Reading a minibinder interface, substitution by substitution

The starting design is a small helical binder set against a bacterial DUF6817 domain-containing protein.

Target: MKTFKELTQFFQDEGADNVDHSTKGYLAHAIGVYNDLKKWGCDEELARVGLFHSIYGTEIFQNFTLDTSRRDDIRELIGDHAEMVCWMNCAIDRRHFDQEIHKESGPYQIRDRFTGNLVDVSDQEFHDLCLIHLCDWLEQVERSRAWDYRRSAYVQLAKRLGGVGAENFNRVFADAPECVSTDEYVWPETALN

Starting design: MLKREDFEDKQDYLKRAYLRYVDKNGLDVMDLSILRDFAHSYFGDEYSDEEISEVKDELKYFV

Computed backbone of the complex, before any changes:
């Protein structure tokens, strides 16, 4: 198993230490998710998913990415399961994922945005994805002030996970500002085209 | 519930309103055409193209 210093040196060697993310450096955010997963009681393997959770770029964040041809390099650093969860966090089409989290049981699928294909994932893979996906958002949401970004989905993730996931969601979102009122306005139904 | 008048930063209001709109409607948050059309349809000319672009740039810096 690589040391934590060897892992952070990898990010520095790839140039990640000069990348901004949510008013915090990219690497600082990644380390924050690693630390939060440890505080949540996750083992080292799963915490390392937190460090690498956006290594290939996500649906939203693509300012620093390794090409998916580099997946073997990441498997060498953190192992096959941890890499698979990192890849899933990067690959998911989030609108599809936000529906899938409502299923009470498997089989689970994700939509791979790199290819457009549906991919079957194991129960453990899907569980670990949900956990790190929630942890990632809770680490940054106060700084981004984007409290309403997929808020319905993060509520569902917290409910689904229970335990430490629900506890930390409630802690972070206790200080969330009120939702923006949209009930006073007629939303355009067709104006977006 | 927060209203537009409760915001000192009008672009922060646009960001928050847009995020709630896309959440409620299951839309692609990163589609700039949706953001632009939302801003114009809901607020008319209150937001310039530059102000809308600033909101878009802010969105791509979080996960």
């Amino acid at each position: 198993m690589k040391t934590f210093k060897e892992l952070t040196q990898f990010f520095q060697d790839e140039g990640a230490d000069n990348v901004d993310h949510s008013t915090k450096g990219y690497l600082a955010h990644a380390i924050g998710v690693y630390n939060d997963l440890k505080k949540w009681g996750c083992d080292e393997e799963l915490a390392r998913v937190g460090l690498f959770h956006s290594i290939y770029g996500t649906e939203i964040f693509q300012n620093f990415t390794l090409d998916t041809s580099r997946r073997d390099d990441i498997r060498e650093l953190i192992g096959d399961h941890a890499e698979m969860v990192c890849w899933m966090n990067c690959a998911i089409d989030r609108r599809h994922f936000d529906q899938e989290i409502h299923k009470e049981s498997g089989p689970y699928q994700i939509r791979d945005r790199f290819t457009g294909n549906l991919v079957d994932v194991s129960d453990q893979e899907f569980h670990d994805l949900c956990l790190i996906h929630l942890c990632d958002w809770l680490e940054q949401v106060e700084r981004s002030r984007a409290w309403d970004y997929r808020r319905s989905a993060y509520v569902q993730l917290a409910k689904r996970l229970g335990g430490v996931g629900a506890e930390n969601f409630n802690r972070v979102f206790a200080d969330a500002p009120e939702c923006v009122s949209t009930d006073e306005y007629v939303w355009p139904e067709t104006a977006l085209n | 519930m927060l209203k537009r008048e409760d915001f000192e930063d009008k672009q922060d209001y646009l960001k928050r309103a847009y995020l709630r709109y896309v959440d409620k409607n299951g839309l692609d948050v990163m589609d700039l055409s949706i953001l632009r059309d939302f801003a114009h349809s809901y607020f008319g000319d209150e937001y310039s193209d530059e102000e809308i672009s600033e909101v878009k740039d802010e969105l791509k810096y979080f996960v």

The binder's N-terminal loop lies along the target's Glu178 to Glu184 stretch. Helix 1 crosses the target's Ser144 to Ser152 segment, helix 2 rests by Trp187, and the C-terminal tail reaches Trp137 and Gln140. All structures and binding changes here are computed predictions, not measurements.

1. Problem: What does p.Val63Gln do at the binder's C-terminus? Solution: Predicted binding is about the same. Val63 packs against the target's His21, Asp136, Trp137 and Gln140, and its backbone hydrogen-bonds to Arg94 and Gln140. Gln63 keeps only the bond to Gln140, so the other contacts seem dispensable. The starting design remains the current lead.

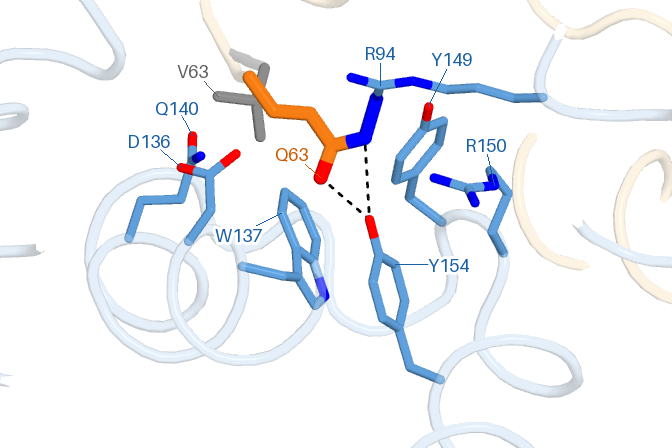
p.Val63Gln near the target's Trp137 and Gln140, with the old side chain gray, the new one orange and target residues blue. Only one of the repeated predictions is pictured each time, with dashes for its possible hydrogen bonds; only those that persist from model to model count as bonds in the text.

2. Problem: How does p.Val29Phe fare in the loop after helix 1? Solution: The design is predicted to bind worse and is dropped. Val29 rests on the target's Tyr149, while the variant has no reliable pose. The larger ring may be hard to accommodate.

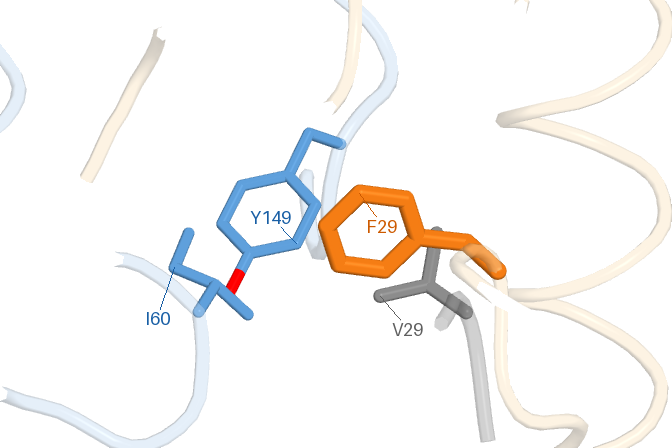
p.Val29Phe beside the target's Ile60 and Tyr149.

3. Problem: What follows from p.Tyr21Pro in helix 1? Solution: A large predicted loss rules it out. Tyr21 lies against the target's Trp187, and the variant cannot be placed with confidence. Proline removes the aromatic ring and the backbone NH that a helix needs, so both packing and fold may suffer.

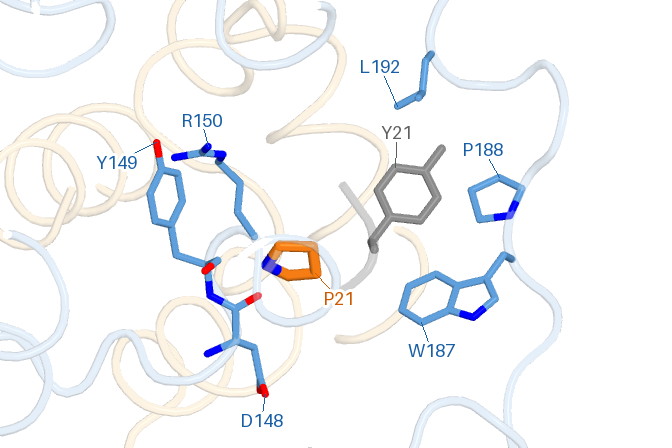
p.Tyr21Pro overlaid on the lead's pose, near the target's Trp187 and Pro188.

4. Problem: What is the effect of p.Asp37Asn in helix 2? Solution: Predicted binding hardly moves, and the lead stands. Asp37 has no consistent contact and Asn37 only grazes the target's Ala191, suggesting that this peripheral charge matters little.

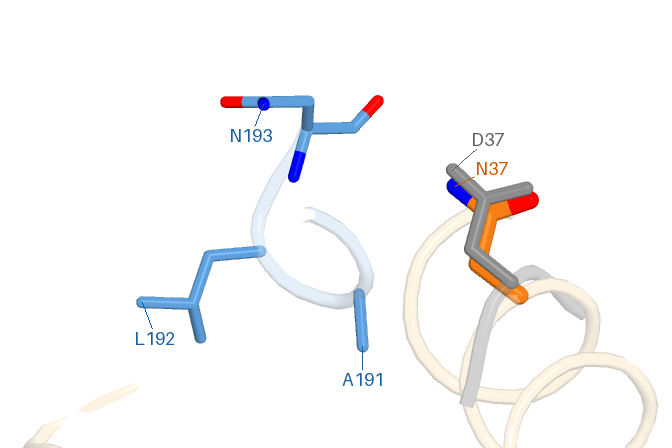
p.Asp37Asn near the target's Ala191 and Leu192.

5. Problem: How does p.Arg16Ile + p.Ile34Val, in helices 1 and 2, compare? Solution: It is predicted to bind far worse and is discarded. Arg16 forms a salt bridge with the target's Asp148, hydrogen-bonds to the Glu178 backbone and packs on Pro177 and Val180. Ile34 has no steady target contact. Isoleucine's side chain cannot make arginine's polar bonds, a plausible cause, but the variant's pose is uncertain and neither substitution is tested alone.

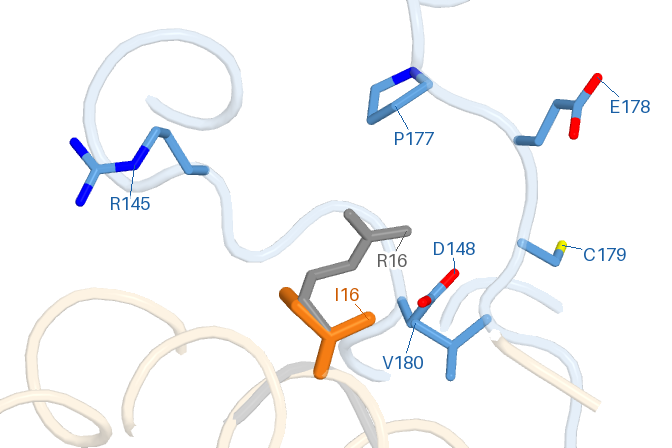
p.Arg16Ile overlaid on the lead's pose, near the target's Asp148 and Glu178.

6. Problem: What does p.Tyr42Gln bring to helix 2? Solution: It brings a predicted gain and becomes the current lead. Tyr42 packs along the target's Tyr185, Val186 and Trp187. Gln42 still touches both aromatic residues and adds a hydrogen bond to the Val186 backbone. A flexible amide probably suits this exposed stretch of main chain better than a rigid ring.

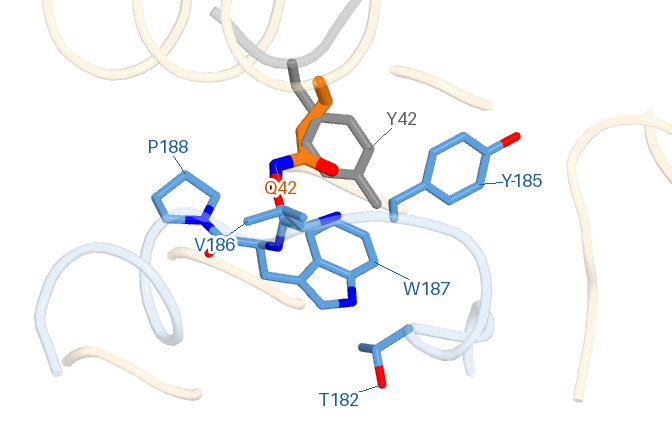
p.Tyr42Gln beside the target's Tyr185, Val186 and Trp187.

7. Problem: What happens with p.Phe7Tyr + p.Val63Gln, near opposite ends of the binder? Solution: The pair is predicted to bind worse and is not kept. Gln63 hydrogen-bonds to the target's His21, Arg94 and Gln140, where Val63 makes only glancing contacts in this lead. However, Tyr7 gives up Phe7's packing on Val180 and just brushes Glu178. The binder's Leu2 also loses its backbone bonds to Cys179 and Ser181, and Lys3 its salt bridge to Glu184. These N-terminal losses may outweigh the tail's new bonds.

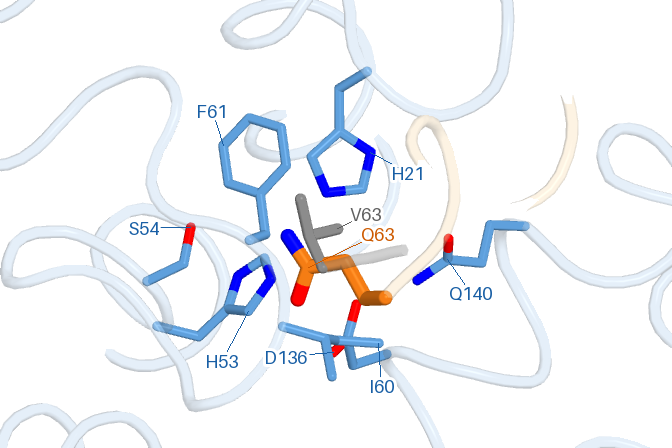
p.Val63Gln near the target's His21, Phe61 and Gln140.

8. Problem: How does p.Asn25His + p.Val63Gln, in helix 1 and the tail, turn out? Solution: The result is a predicted loss, so the lead stays. Neither Asn25 nor His25 holds a steady target contact. Gln63 trades valine's light touches for a backbone bond to the target's Gln140, and the binder's Ser41 picks up Pro188. These contacts do not explain the decline.

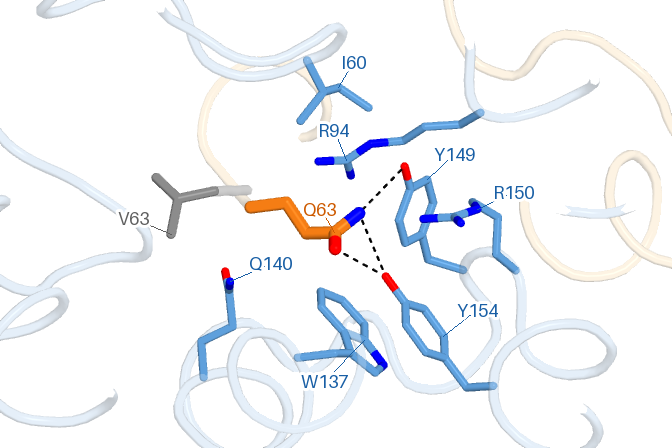
p.Val63Gln near the target's Trp137 and Gln140.

9. Problem: What comes of p.Phe7Tyr + p.Asp23Asn, in the N-terminal loop and helix 1? Solution: The design is predicted to bind much worse and is set aside. In the lead, Phe7 touches the target's Val180, while Asp23 packs on Arg150 and hydrogen-bonds to the Arg151 backbone and to Ser152. A carboxylate suits backbone NH groups and nearby arginines, so neutralizing it may be costly. With no dependable pose, the share of each substitution is unclear.

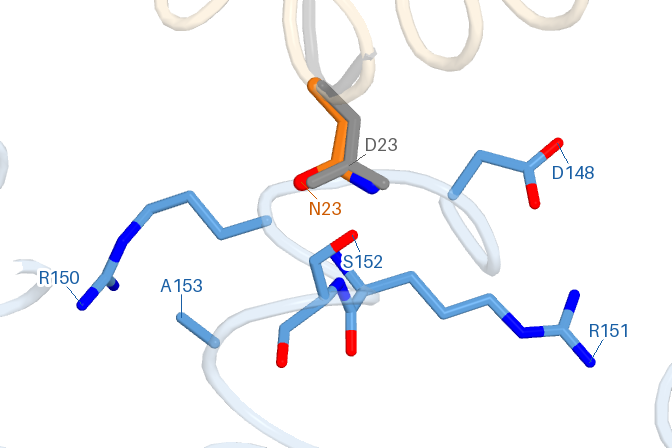
p.Asp23Asn overlaid on the lead's pose, near the target's Arg150, Arg151 and Ser152.

10. Problem: What do the loop substitutions p.Glu5Tyr + p.Val29Met do? Solution: They give a large predicted loss and are dropped. Glu5 has no stable contact, Val29 packs on the target's Tyr149, and the variant's placement is uncertain. As in design 2, a bigger residue at position 29 may fit poorly, though Tyr5 could also contribute.

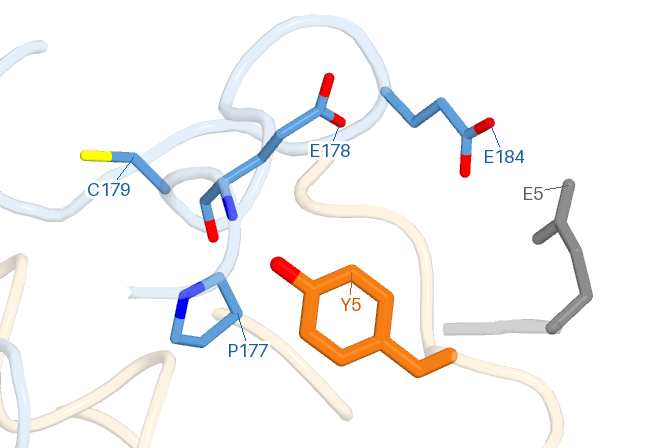
p.Glu5Tyr overlaid on the lead's pose, near the target's Glu178 and Glu184.

11. Problem: What does p.Phe7Tyr do by itself? Solution: It is predicted to bind worse, leaving the lead in place. Phe7's packing on the target's Val180 disappears, and Tyr7 finds no steady partner. The binder's Met1 and Leu2 also lose contacts with Glu178. In this pose the added hydroxyl seems to unsettle a nonpolar contact, which could account for design 7 and part of design 9.

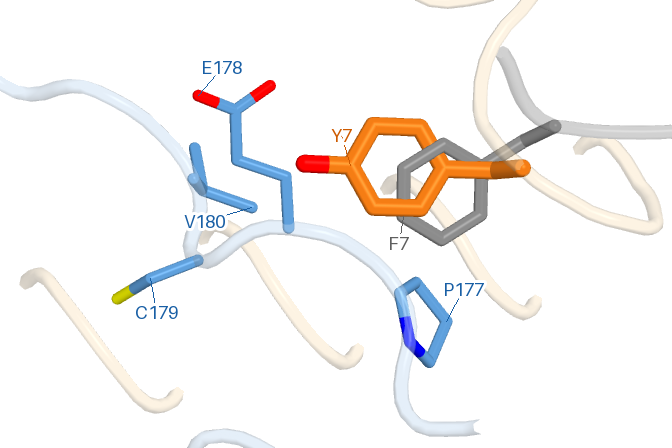
p.Phe7Tyr near the target's Glu178 and Val180, with the old binder overlaid on the new pose.

12. Problem: How does p.Arg20Trp + p.Gly26Leu, in helix 1 and the following loop, fare? Solution: It is predicted to bind far worse and is not retained. Arg20 packs on the target's Cys179, whereas Trp20 lies on Val180 and Trp187. Leu26 preserves glycine's backbone bond to Arg95. The binder's Tyr21 gains Leu192, but Leu2 loses its hold on Glu178, Cys179 and Ser181. The bulky indole may displace the N-terminus, or leucine may strain the loop.

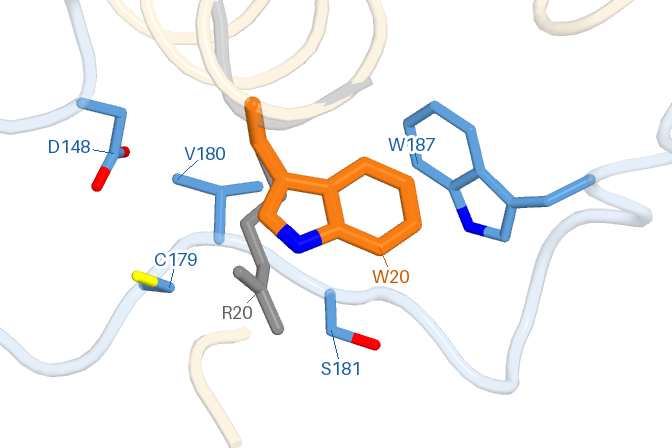
p.Arg20Trp near the target's Cys179, Val180 and Trp187.

13. Problem: What is the outcome of p.Asp23Arg in helix 1? Solution: A large predicted loss excludes it. Asp23 hydrogen-bonds to the target's Arg151 and Ser152, and the variant has no trustworthy pose. A long cation is probably ill suited beside Arg150 and Arg151. Together with design 9, this suggests a preference for a short acidic residue in this lead.

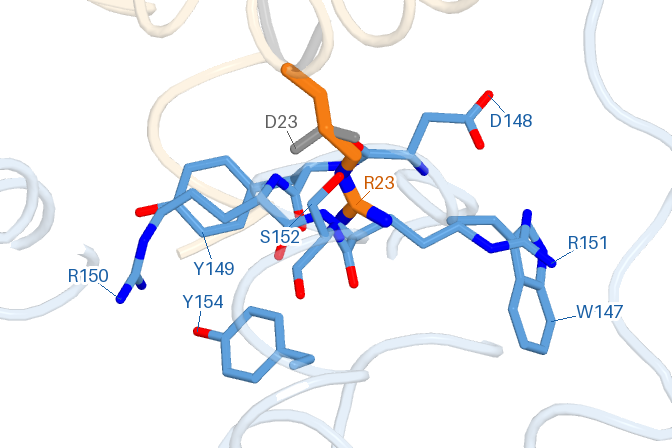
p.Asp23Arg overlaid on the lead's pose, near the target's Arg150, Arg151 and Ser152.

14. Problem: What happens with p.Arg16Asn + p.Val63Gln, in helix 1 and the tail? Solution: The design is predicted to bind better, and both substitutions carry forward. The pose shifts. Asn16 exchanges arginine's Asp148 salt bridge and Glu178 bond for a hydrogen bond to the target's Arg145 backbone, while the binder's Arg20 takes over Asp148. Gln63, replacing a loosely placed valine, packs on the target's Tyr26, His29 and Phe61 and bonds to Gln140 through its backbone. The binder's Asp6 and Phe7 reach Cys179 as Met1 and Leu2 release Glu178. Asn16 may enable this rearrangement, unlike the nonpolar Ile16 of design 5, but it is not tested alone.

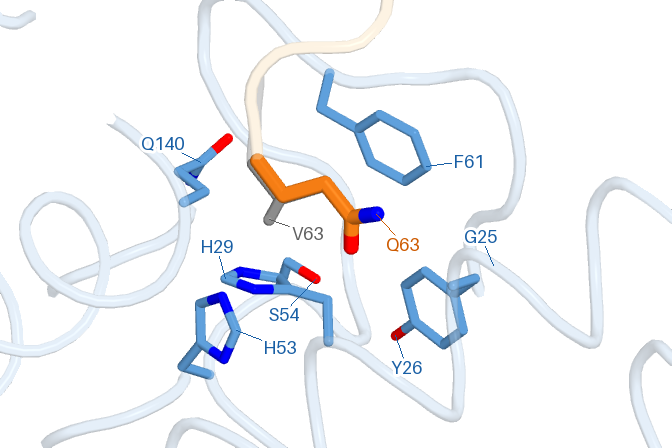
p.Val63Gln near the target's Tyr26, His29, Phe61 and Gln140.

15. Problem: What does p.Phe7Tyr + p.Phe62Ile do in the terminal loops? Solution: It yields a predicted gain and takes the lead. Tyr7 packs on the target's Pro177 in place of Phe7's Cys179. Ile62 retains phenylalanine's contacts with Ile60, Trp137 and Ala146 but gives up Ser144 and Tyr149. The binder's Asn16 adds backbone partners at Trp147 and Asp148, although Asp6, Asp23 and Gln63 lose contacts. The shifted pose may now accommodate tyrosine, but neither substitution can be credited separately.

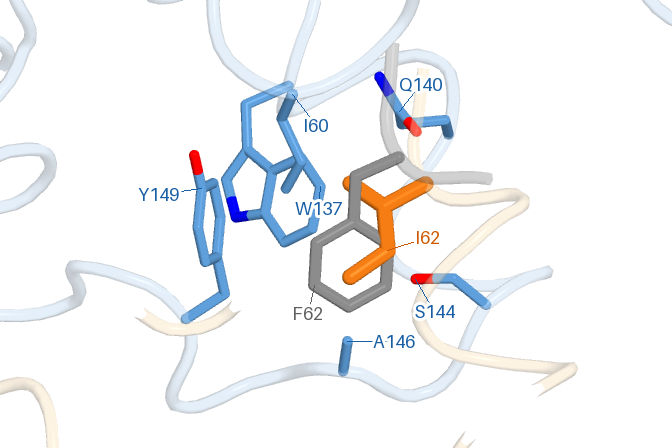
p.Phe62Ile among the target's Ile60, Trp137, Ala146 and Tyr149.

16. Problem: How does p.Ile62Met compare in the tail? Solution: It is predicted to bind better and becomes the current lead. Like Ile62, Met62 packs on the target's Ile60 and Trp137, but it reaches Tyr149 instead of Ala146. The binder's Gln63 gains a hydrogen bond to the Lys24 backbone, while Asp23 releases Ser152 and Val29 leaves Tyr149. A flexible, unbranched side chain probably adapts better to this hydrophobic patch.

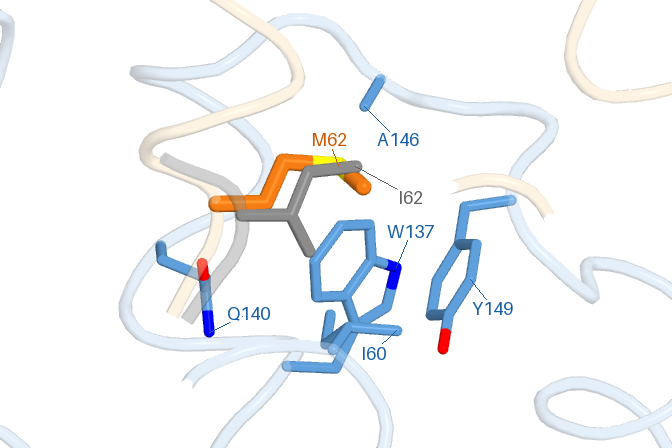
p.Ile62Met among the target's Ile60, Trp137 and Tyr149.

17. Problem: What follows from p.Arg20Glu in helix 1? Solution: This is a predicted loss, and Arg20 stays. Arginine forms a salt bridge with the target's Asp148 and packs on Tyr185. Glu20 instead touches Val180 and Ser181 and bonds to the Thr182 backbone, apparently too little to repay the lost charge pair.

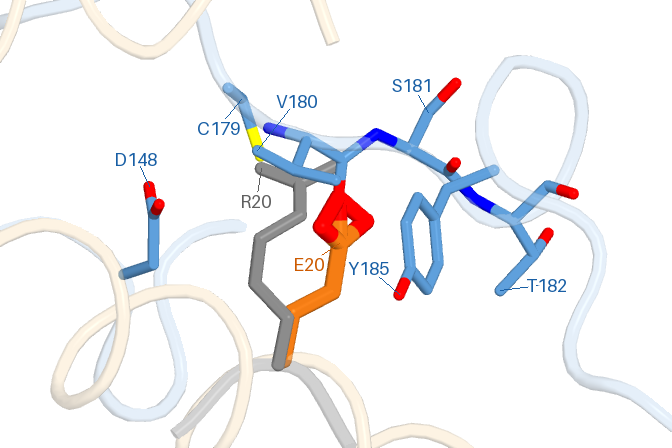
p.Arg20Glu near the target's Asp148, Thr182 and Tyr185.

18. Problem: What do the loop substitutions p.Glu8Lys + p.Met30Lys change? Solution: Predicted binding stays about level, and neither is kept. Lys8 packs on the target's Arg145 as Glu8 does, but brings a like charge close. Lys30 keeps methionine's packing on Ile60 and adds a bond to its backbone, while the binder's Gln63 loses its bond to Lys24. These effects may cancel.

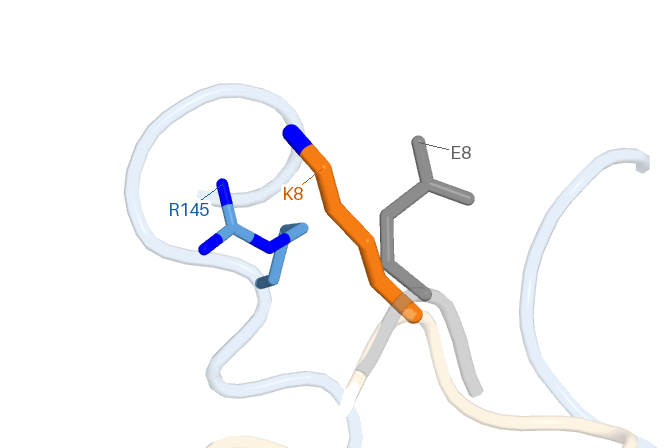
p.Glu8Lys beside the target's Arg145.

The overall best is design 16, which carries p.Phe7Tyr + p.Arg16Asn + p.Tyr42Gln + p.Phe62Met + p.Val63Gln. It is predicted to bind far better than the start, with a confidently modelled interface.

Final design: MLKREDYEDKQDYLKNAYLRYVDKNGLDVMDLSILRDFAHSQFGDEYSDEEISEVKDELKYMQ

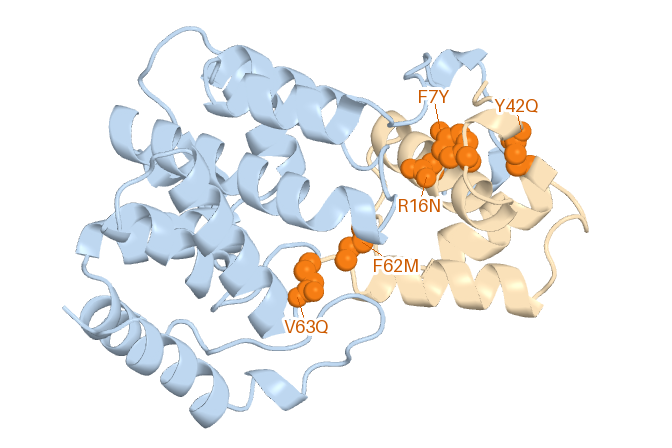
The final complex, with the target pale blue, the binder pale orange and side chains that differ from the start as orange spheres.

What does this target want? The predictions favor polar partners for its Arg145 to Asp148 loop: a short amide at binder position 16 to bond with the backbone, arginine at 20 to pair with Asp148, and Asp12 opposite Arg145. Tyr7 also hydrogen-bonds to Asp148 in the final pose, though it is unfavorable in the earlier one.

Elsewhere, the predictions favor a flexible hydrophobic residue at binder position 62 against the target's Ile60, Trp137 and Tyr149, with Leu19 alongside and aromatic residues at 21 and 38 against Trp187. Gln63 anchors the tail in the final pose but offers no predicted gain alone at the start. Gln42 and Asp23 are favored in earlier leads, although neither keeps a steady contact in the final interface.

The predictions argue against proline at binder position 21, arginine at 23, glutamate at 20 and larger side chains at 29. Isoleucine at 16 and tryptophan at 20 are also suspect, though each is tried only as part of a pair.